The target is a phosphoesterase from Carboxydocella.

Target sequence: MKILVFSDTHGRWQLCREVLDREGRADAILHAGDHYDDAIALSQVIEVPVYGVKGNCDWAGPEEKKLVLADVPLLLLHGHRYGAKSGLSSLYYKGQEEGVRIVVFGHSHIPVQEDDGQVLLFNPGSLARPRTGSPYGSYGRLWLEQDGIRVEIVEWRP

Starting binder: QRLNGFSLESVAFWIEWQEAKETDPELAEMLYREAQMKAPEWMKKTGAESFSDLLEGLDDYVEENYPHFHHHHQ

This is the structural model for those sequences.
Amino acid sequence: MKILVFSDTHGRWQLCREVLDREGRADAILHAGDHYDDAIALSQVIEVPVYGVKGNCDWAGPEEKKLVLADVPLLLLHGHRYGAKSGLSSLYYKGQEEGVRIVVFGHSHIPVQEDDGQVLLFNPGSLARPRTGSPYGSYGRLWLEQDGIRVEIVEWRP
Amino acid sequence: QRLNGFSLESVAFWIEWQEAKETDPELAEMLYREAQMKAPEWMKKTGAESFSDLLEGLDDYVEENYPHFHHHHQ
């Protein structure tokens, strides 16, 4: 199962569609907020399922979503309520509390992939507004297979 | 440095809005719509290029200058 992961697109939802076109396919899309409306707009113009959550710059949307994708439990949230700009501890404990294998988040605009074999913490960074020092945004690829989980942070070079 | 030039009015909006989103959805929408109407003035003073950039700049500014506000405590 191939999943594309976006976050912090800040009104530029069309970038997500451009990524999907270059990728060729995805089985699902996750959007970790800022803005929830970007996920909704994207979902109306593509045939791939899109799951979105509310960020700190959104007035409406779900606070979080717990999903099971290819038999893998996953938590989708923005991360602003769990100190995503300051560290990973609260996100990790939230993942353990919810009994998930993967926590997908955003907010910091900085990519993260940290996996101890129990909880994978995965932030795709910002497609629109990177805070990495690079002029290029980023997104995530997530592969859920019978033999394990693979993740990639991909720099978006239009 | 990120954006600067945020008025007390824009800071008050941000703080009230963060609380309203948790307690009063109708107020949260109303505050958001009022901020959209003020956005041209606030964007001109801060240099923000869009309403989304303005909101992100407010988040950073309030966190840096008013760090006791709640989004780190809930």
């Amino acid at each position: 199962m191939k999943i594309l992961v976006f976050s912090d697109t800040h009104g530029r939802w069309q970038l997500c569609r451009e990524v999907l076109d270059r990728e060729g396919r995805a089985d699902a899309i996750l959007h970790a907020g800022d803005h929830y409306d970007d996920a909704i707009a994207l979902s109306q113009v593509i045939e791939v399922p899109v799951y979105g959550v509310k960020g700190n710059c959104d007035w409406a949307g779900p606070e979080e979503k717990k999903l099971v994708l290819a038999d893998v439990p996953l938590l989708l949230l923005h991360g602003h309520r769990y100190g995503a700009k300051s560290g990973l501890s609260s996100l990790y404990y939230k993942g353990q509390e919810e009994g998930v294998r993967i926590v997908v988040f955003g907010h910091s605009h900085i990519p993260v992939q940290e996996d101890d074999g129990q909880v994978l913490l995965f932030n795709p960074g910002s497609l629109a507004r990177p805070r990495t020092g690079s002029p290029y945004g980023s997104y995530g690829r997530l592969w859920l297979e019978q033999d394990g989980i693979r993740v990639e942070i991909v720099e978006w070079r239009p | 440095q990120r954006l600067n030039g945020f008025s007390l009015e824009s800071v008050a909006f941000w703080i009230e809005w963060q609380e309203a989103k948790e307690t009063d959805p109708e107020l949260a929408e109303m505050l958001y719509r009022e901020a959209q109407m003020k956005a041209p003035e606030w964007m001109k003073k801060t240099g923000a290029e869009s309403f989304s950039d303005l909101l992100e700049g407010l988040d950073d500014y309030v966190e840096e200058n008013y760090p006791h506000f709640h989004h780190h405590h809930q």

All structures and outcomes here are predictions, with no measured affinities behind them.

## Candidate 1: K21N, D53M, L55F

With K21N in helix 1 and D53M and L55F in helix 3, the modelled interface deteriorated sharply. K21 had hydrogen-bonded to the backbone of target N56 and D58 and rested against W59, D53 had formed a salt bridge with target R129, and L55 had touched target C57. The candidate could not be placed reliably. Lost reach, lost charge and added bulk were all plausible causes.

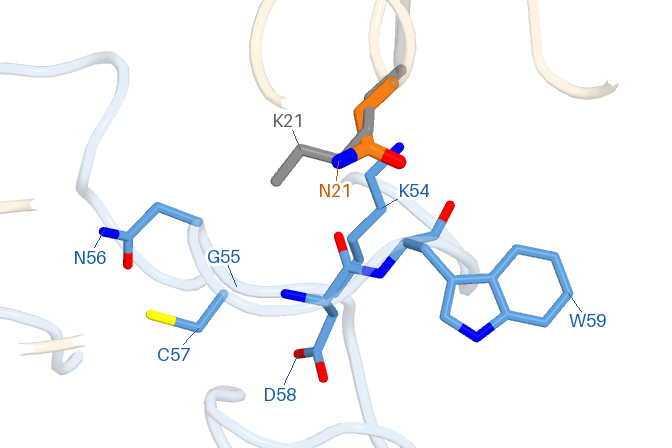
K21N overlaid on the parent's pose near target N56, D58 and W59, with the old side chain gray, the new one orange and target residues blue. Throughout, dashed lines are the polar contacts of just the one model drawn; the discussion ignores those that don't recur across predictions.

## Candidate 2: Y32W, Q74D

Y32W in helix 2 and Q74D at the C-terminus made binding less likely, by the model. Y32 had leaned on target W59, while Q74 had no regular partner. No dependable binding mode emerged. The larger indole may have fitted poorly beside W59, though the terminal swap could not be cleared.

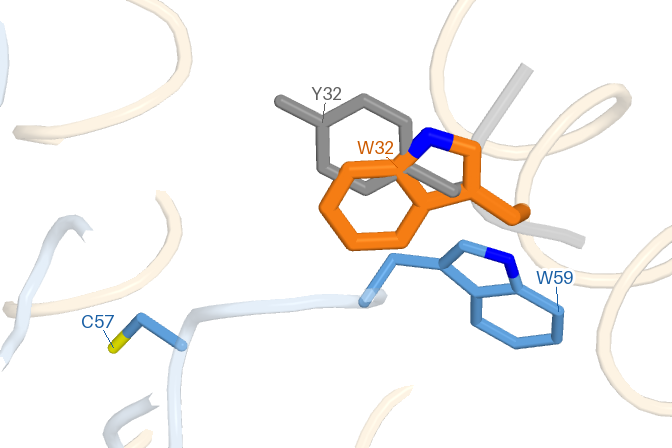
Y32W beside target C57 and W59.

## Candidate 3: Q18N, E22S, Y32N

This candidate combined Q18N and E22S in helix 1 with Y32N in helix 2, and was much less likely to bind, by the model. Q18 had hydrogen-bonded to the target's N56 backbone, E22 had paired with target R81, and Y32 had met target W59. The pose became uncertain, perhaps because the swaps sacrificed reach, charge and an aromatic surface all at once.

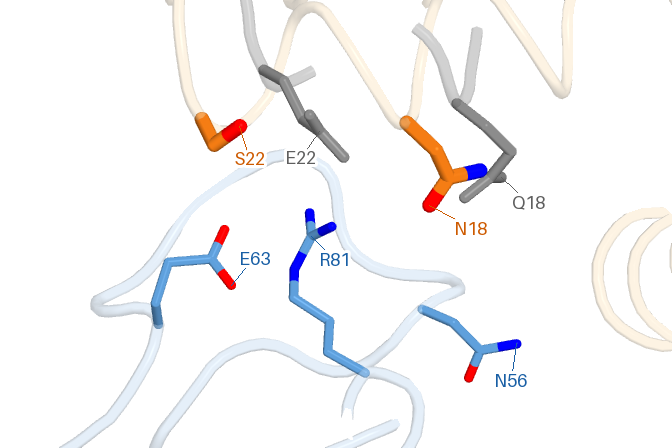
Q18N and E22S with target N56, E63 and R81.

## Candidate 4: D53N, E56A

The modelled interface deteriorated with D53N and E56A, both in helix 3. Besides D53's salt bridge to target R129, the parent sequence had E56 lying against target H10, hydrogen-bonding to H109 and pairing with R131. The new contacts could not be resolved. Asparagine lacks the charge for a salt bridge, and alanine probably left the space beside the histidines underfilled.

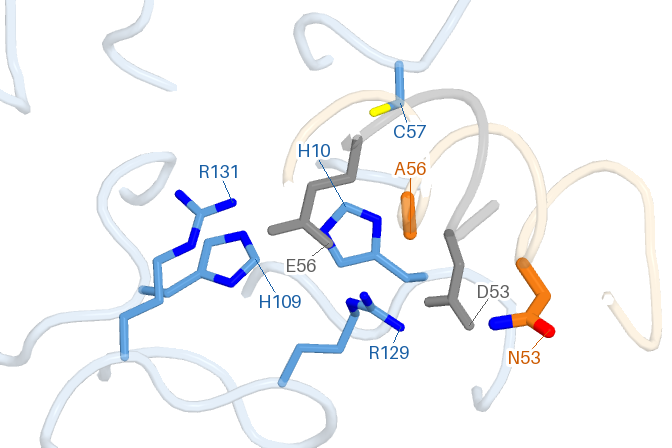
D53N and E56A near target H10, H109, R129 and R131.

## Candidate 5: R33K, S52F

R33K in helix 2 and S52F in helix 3 lowered the modelled likelihood of binding. R33 had only grazed target W59, whereas S52 had sat against target H35 and hydrogen-bonded to it and H10. The binder's placement was unreliable. I suspected S52F, since a phenyl ring needs far more room and has no hydroxyl to offer.

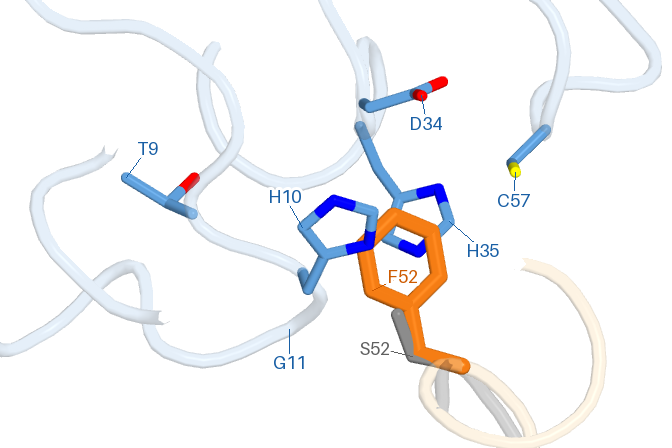
S52F overlaid on the parent's pose beside target H10 and H35.

## Candidate 6: E29K, E56K, D59P

E29K in helix 2, with E56K and D59P in helix 3, brought a large deterioration in the modelled interface. E29 had rested on target W59, E56 had engaged target H10, H109 and R131, and D59 had a hydrogen bond to target N56 and a salt bridge to K85. No convincing complex formed. Lysine near the target's arginines may have been repelled, and proline could have disrupted helix 3.

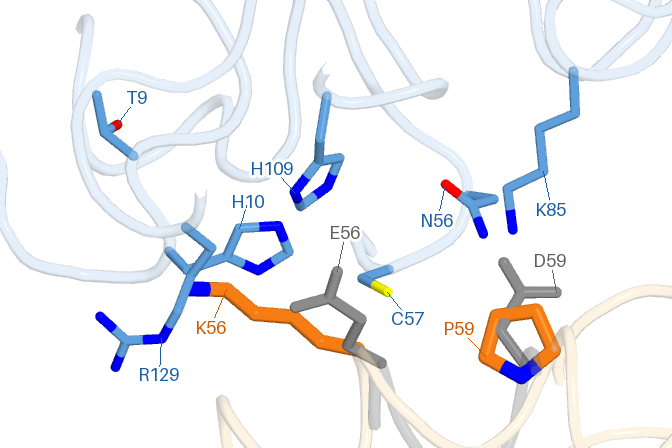
E56K and D59P overlaid on the parent's pose near target H10, N56, K85 and H109.

## Candidate 7: K21Y, Y32F

By the model, K21Y in helix 1 and Y32F in helix 2 left the design far less likely to bind. Both original residues had touched target W59, but the candidate's pose was too uncertain to read. Phenylalanine kept the ring at 32, so the likelier cost was losing K21's flexible amine, a good donor for the target's backbone carbonyls.

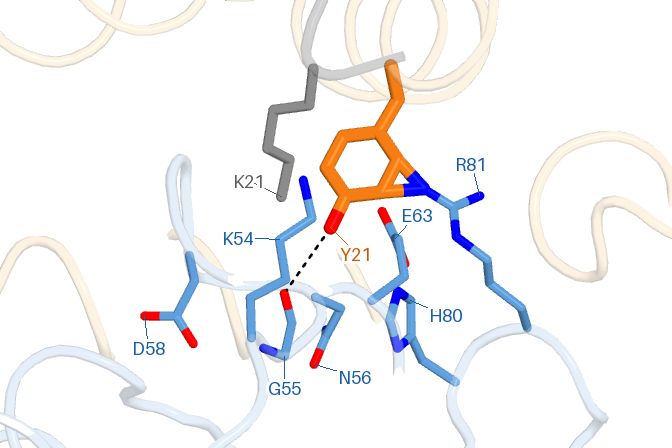
K21Y near target G55, N56 and D58.

## Candidate 8: E22D, A28P, M37K

With E22D in helix 1 and A28P and M37K in helix 2, the modelled interface improved greatly, and this became the parent sequence. D22 kept the salt bridge to target R81 without glutamate's additional packing. P28 only brushed target W59, as alanine had, and position 37 still had no regular partner. Elsewhere, binder W14 gained contact with target C57, while K21 lost its contact with W59.

Proline near the start of helix 2 may have helped seat the helices differently, but the contacts did not explain so large a gain, and no swap was tested alone.

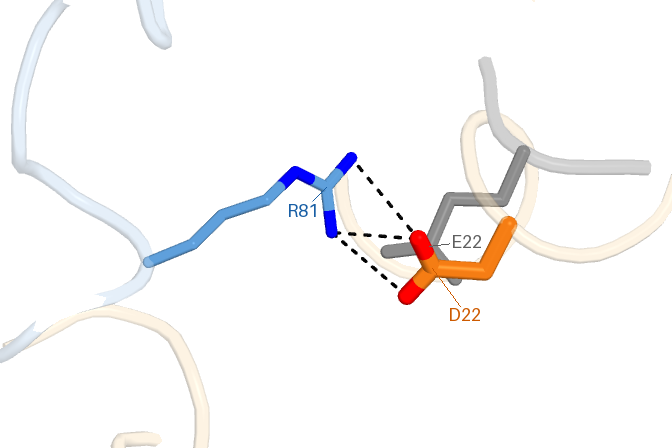
E22D beside target R81.

## Candidate 9: W17Y, R33F

W17Y in helix 1 and R33F in helix 2 made binding much less likely, by the model. W17 had spread across target C57, D58 and W59, while R33 was peripheral. The candidate found no trustworthy pose. Tyrosine's smaller ring may have covered that loop less well than the indole.

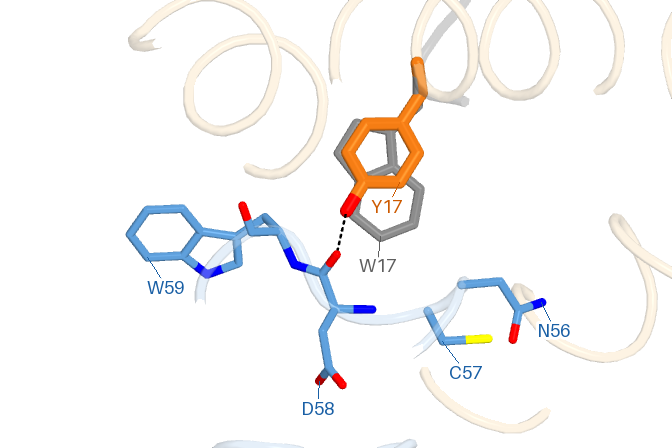
W17Y with target C57, D58 and W59.

## Candidate 10: W14H, H72W, Q74T

The swaps were W14H in helix 1, H72W in helix 4 and terminal Q74T, and the modelled interface deteriorated. H14 lost tryptophan's contact with target C57, and T74 lost glutamine's faint contacts along target H80 to S86. W72 newly lay against target H80 and R81, which apparently did not compensate.

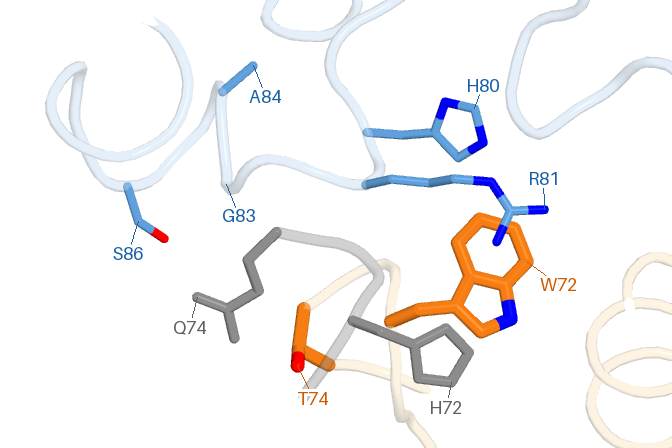
H72W and Q74T near target H80, R81 and S86.

## Candidate 11: R33K, Q74W

After R33K in helix 2 and terminal Q74W, the design was about as likely to bind as before, by the model, and the parent sequence stayed. K33 gave up arginine's glancing contact with target W59, and W74 only skimmed target H80. Neither position appeared to contribute much. That also pointed toward S52F as the problem in candidate 5, albeit on a different parent.

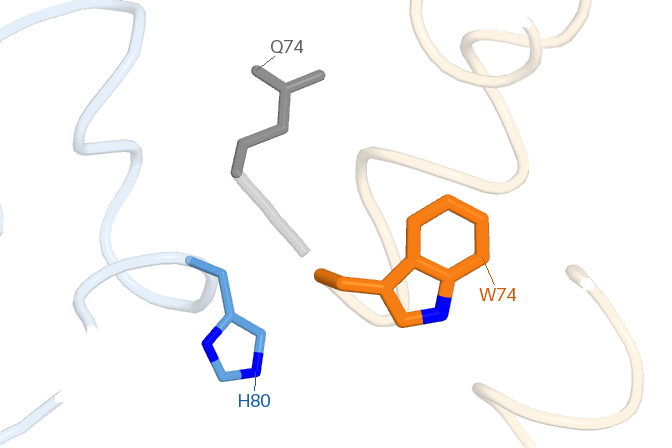
Q74W near target H80, with the old binder overlaid on the new pose.

## Candidate 12: Y32H, L55M, D59G

The modelled interface deteriorated markedly under Y32H in helix 2 and L55M and D59G in helix 3. The old residues had contacted target W59, C57, and N56 and K85, respectively, and the new ones could not be positioned with confidence. Glycine removed the carboxylate and tends to loosen helices, making it a reasonable suspect.

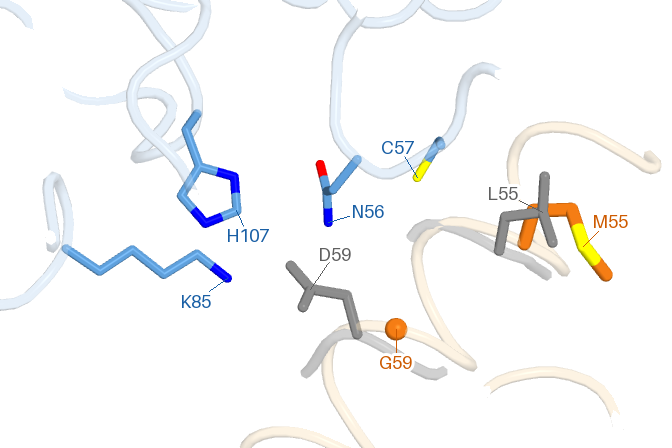
L55M and D59G near target N56, C57 and K85.

## Candidate 13: W17L, D22W, P28Y

Next came W17L and D22W in helix 1 with P28Y in helix 2, a combination far less likely to bind, by the model. Its binding mode was unresolved. Leucine offered less surface than W17 for target C57 to W59, tryptophan could not replace D22's salt bridge to target R81, and tyrosine added bulk near W59. Any of these could have mattered.

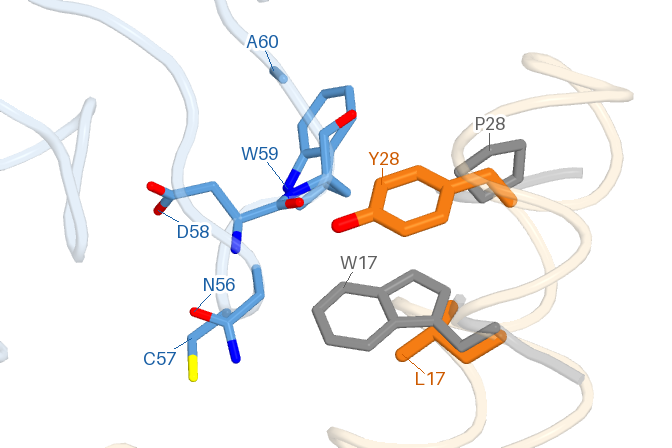
W17L and P28Y overlaid on the parent's pose near target C57, D58 and W59.

## Candidate 14: S10A, E49K, P67H

S10A in helix 1, E49K in the loop before helix 3 and P67H in helix 4 left the modelled interface essentially unchanged, so the parent sequence was retained. None of these positions had a lasting target contact before or after, which probably explained why even a charge reversal was tolerated.

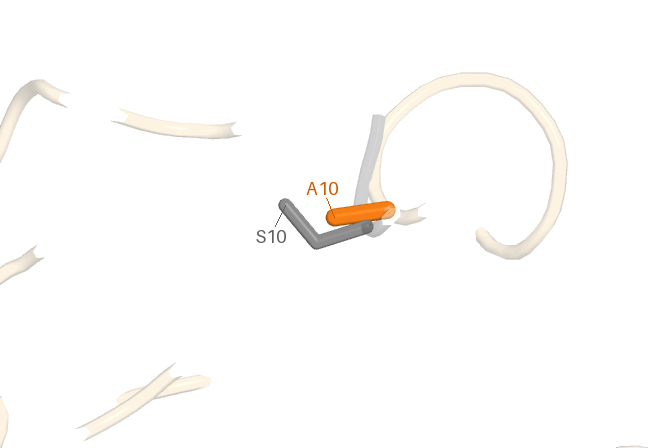
S10A, with no target residue close enough to draw.

## Candidate 15: S50E, S52Q

Pairing S50E, in the loop before helix 3, with S52Q, in that helix, sharply reduced the modelled likelihood of binding. Position 50 had no steady partner in either form. S52 had touched and hydrogen-bonded to target H10 and H35, but Q52 kept only the interactions with H35. As with phenylalanine, a larger residue may have suited this spot poorly, although S50E could have disturbed the loop.

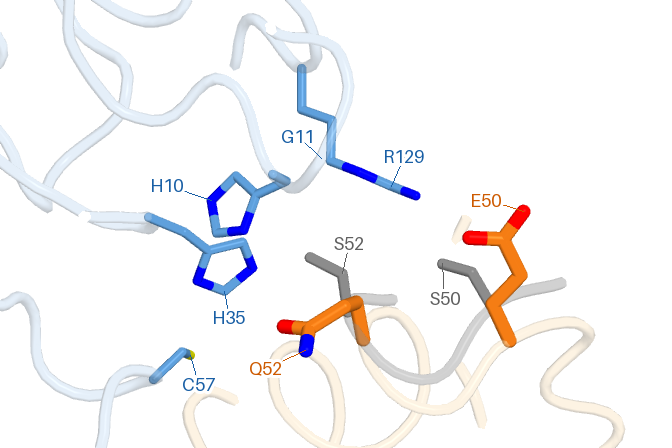
S50E and S52Q near target H10, H35 and R129.

## Candidate 16: P28L, D60W

P28L in helix 2 and D60W in helix 3 caused a steep deterioration of the modelled interface. L28 made fuller contact with target W59 than proline had, and W60 lay against target K85 and R131 in place of aspartate's salt bridges. Binder W14 also lost target C57, and K21 lost its hydrogen bond to the target's D58 backbone. Extra hydrophobic contact seemed a poor trade for charge pairing and the parent's fit.

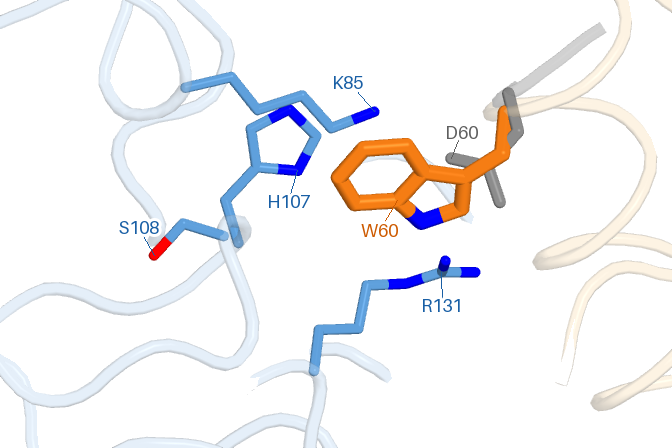
D60W beside target K85 and R131.

## Candidate 17: K21P, E29F, D59R

With K21P in helix 1, E29F in helix 2 and D59R in helix 3, binding became much less likely, by the model. No reliable pose remained to show how F29 met target W59. Proline could not supply K21's hydrogen bonds to target N56 and D58 and may have bent the helix. Arginine put a positive charge where D59 had paired with target K85.

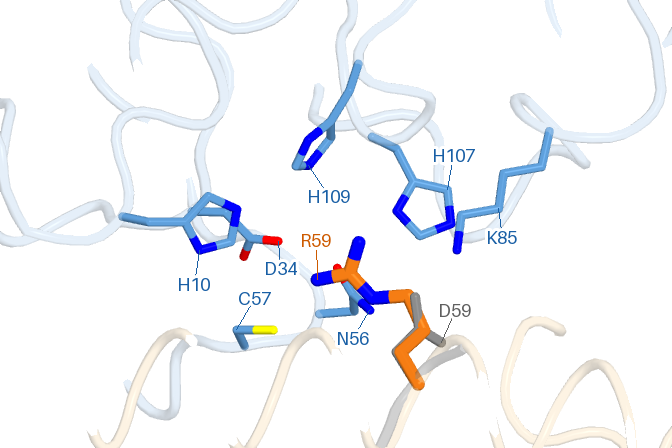
D59R overlaid on the parent's pose near target N56, K85 and H107.

## Candidate 18: Q18M, D60N

The modelled interface deteriorated substantially with Q18M in helix 1 and D60N in helix 3. M18 lost glutamine's hydrogen bond to the target's N56 backbone and found no replacement. N60 hydrogen-bonded to target K85, but the salt bridges to K85 and R131 were gone, as was binder W14's contact with target C57. Since asparagine nearly matches aspartate in shape, this and candidate 16 suggested that charge mattered at 60, though neither isolated it.

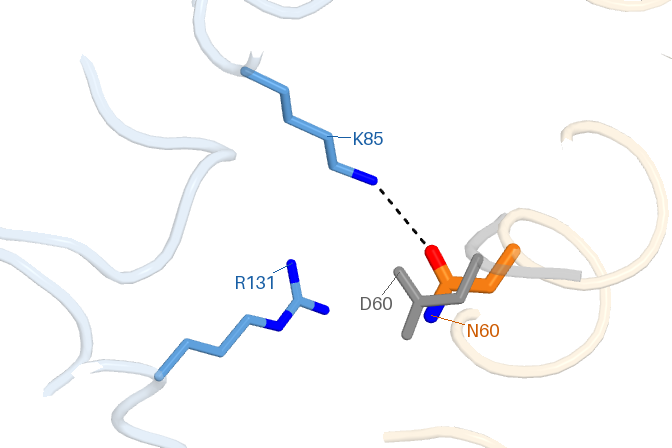
D60N with target K85 and R131.

## Candidate 19: W42Y, E56L

W42Y in helix 2 and E56L in helix 3 made the design more likely to bind, by the model, and both were kept. Position 42 had no regular target contact either way. L56 gave up glutamate's hydrogen bond to target H109 and salt bridge to R131, and instead nestled against H10, H109 and R129. Binder S52 still touched both its histidines but now hydrogen-bonded only to target H35.

Leucine may have filled this site without the cost of burying a charge, which would fit the poorer candidates carrying small alanine or charged lysine. A contribution from W42Y could not be excluded.

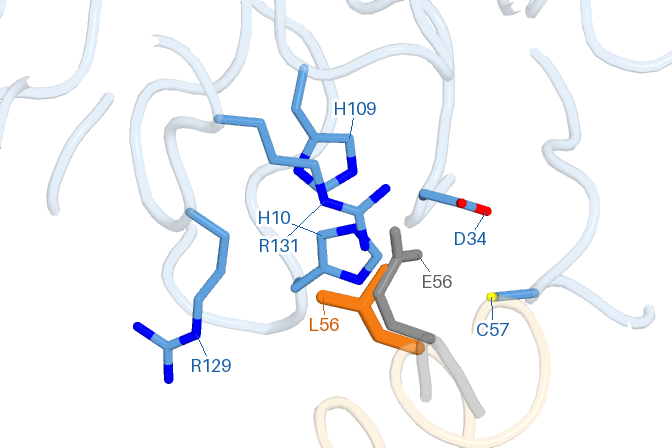
E56L among target H10, H109, R129 and R131.

## The resulting design and the target's preferences

Candidate 19 was the best overall, carrying E22D, A28P, M37K, W42Y and E56L. Its modelled interface was confident and greatly improved over the start.

Final binder: QRLNGFSLESVAFWIEWQEAKDTDPELPEMLYREAQKKAPEYMKKTGAESFSDLLLGLDDYVEENYPHFHHHHQ

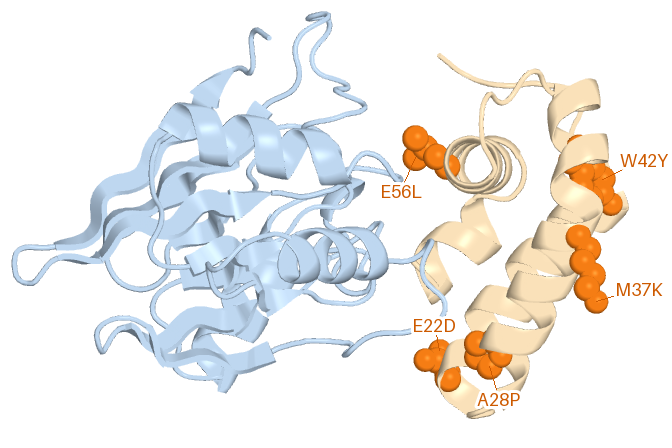
The final complex, with the target pale blue, the binder pale orange and the side chains that differ from the start as orange spheres.

Because swaps always came in groups, the preferences at individual positions remain inferences. Along the target's N56 to W59 loop, the predictions favored broad side chains for packing: binder W14, W17, Y32 and L55, assisted by E29. They also favored hydrogen-bond donors long enough to reach that loop's backbone, Q18 and K21. The target's basic residues were matched by binder acids, with D22 facing R81, D53 facing R129, D59, D60 and E63 facing K85, and D60 also reaching R131. Beside the target's histidines, the predictions favored a small polar serine at binder position 52 and hydrophobic leucine at 56.

The model disfavored candidates that shrank W14 or W17, enlarged S52, replaced Q18 or K21, neutralized or reversed the acids at 22, 53, 59 or 60, or put proline or glycine at the helical contact positions 21 or 59. New contacts from bulky residues did not in themselves make binding more likely.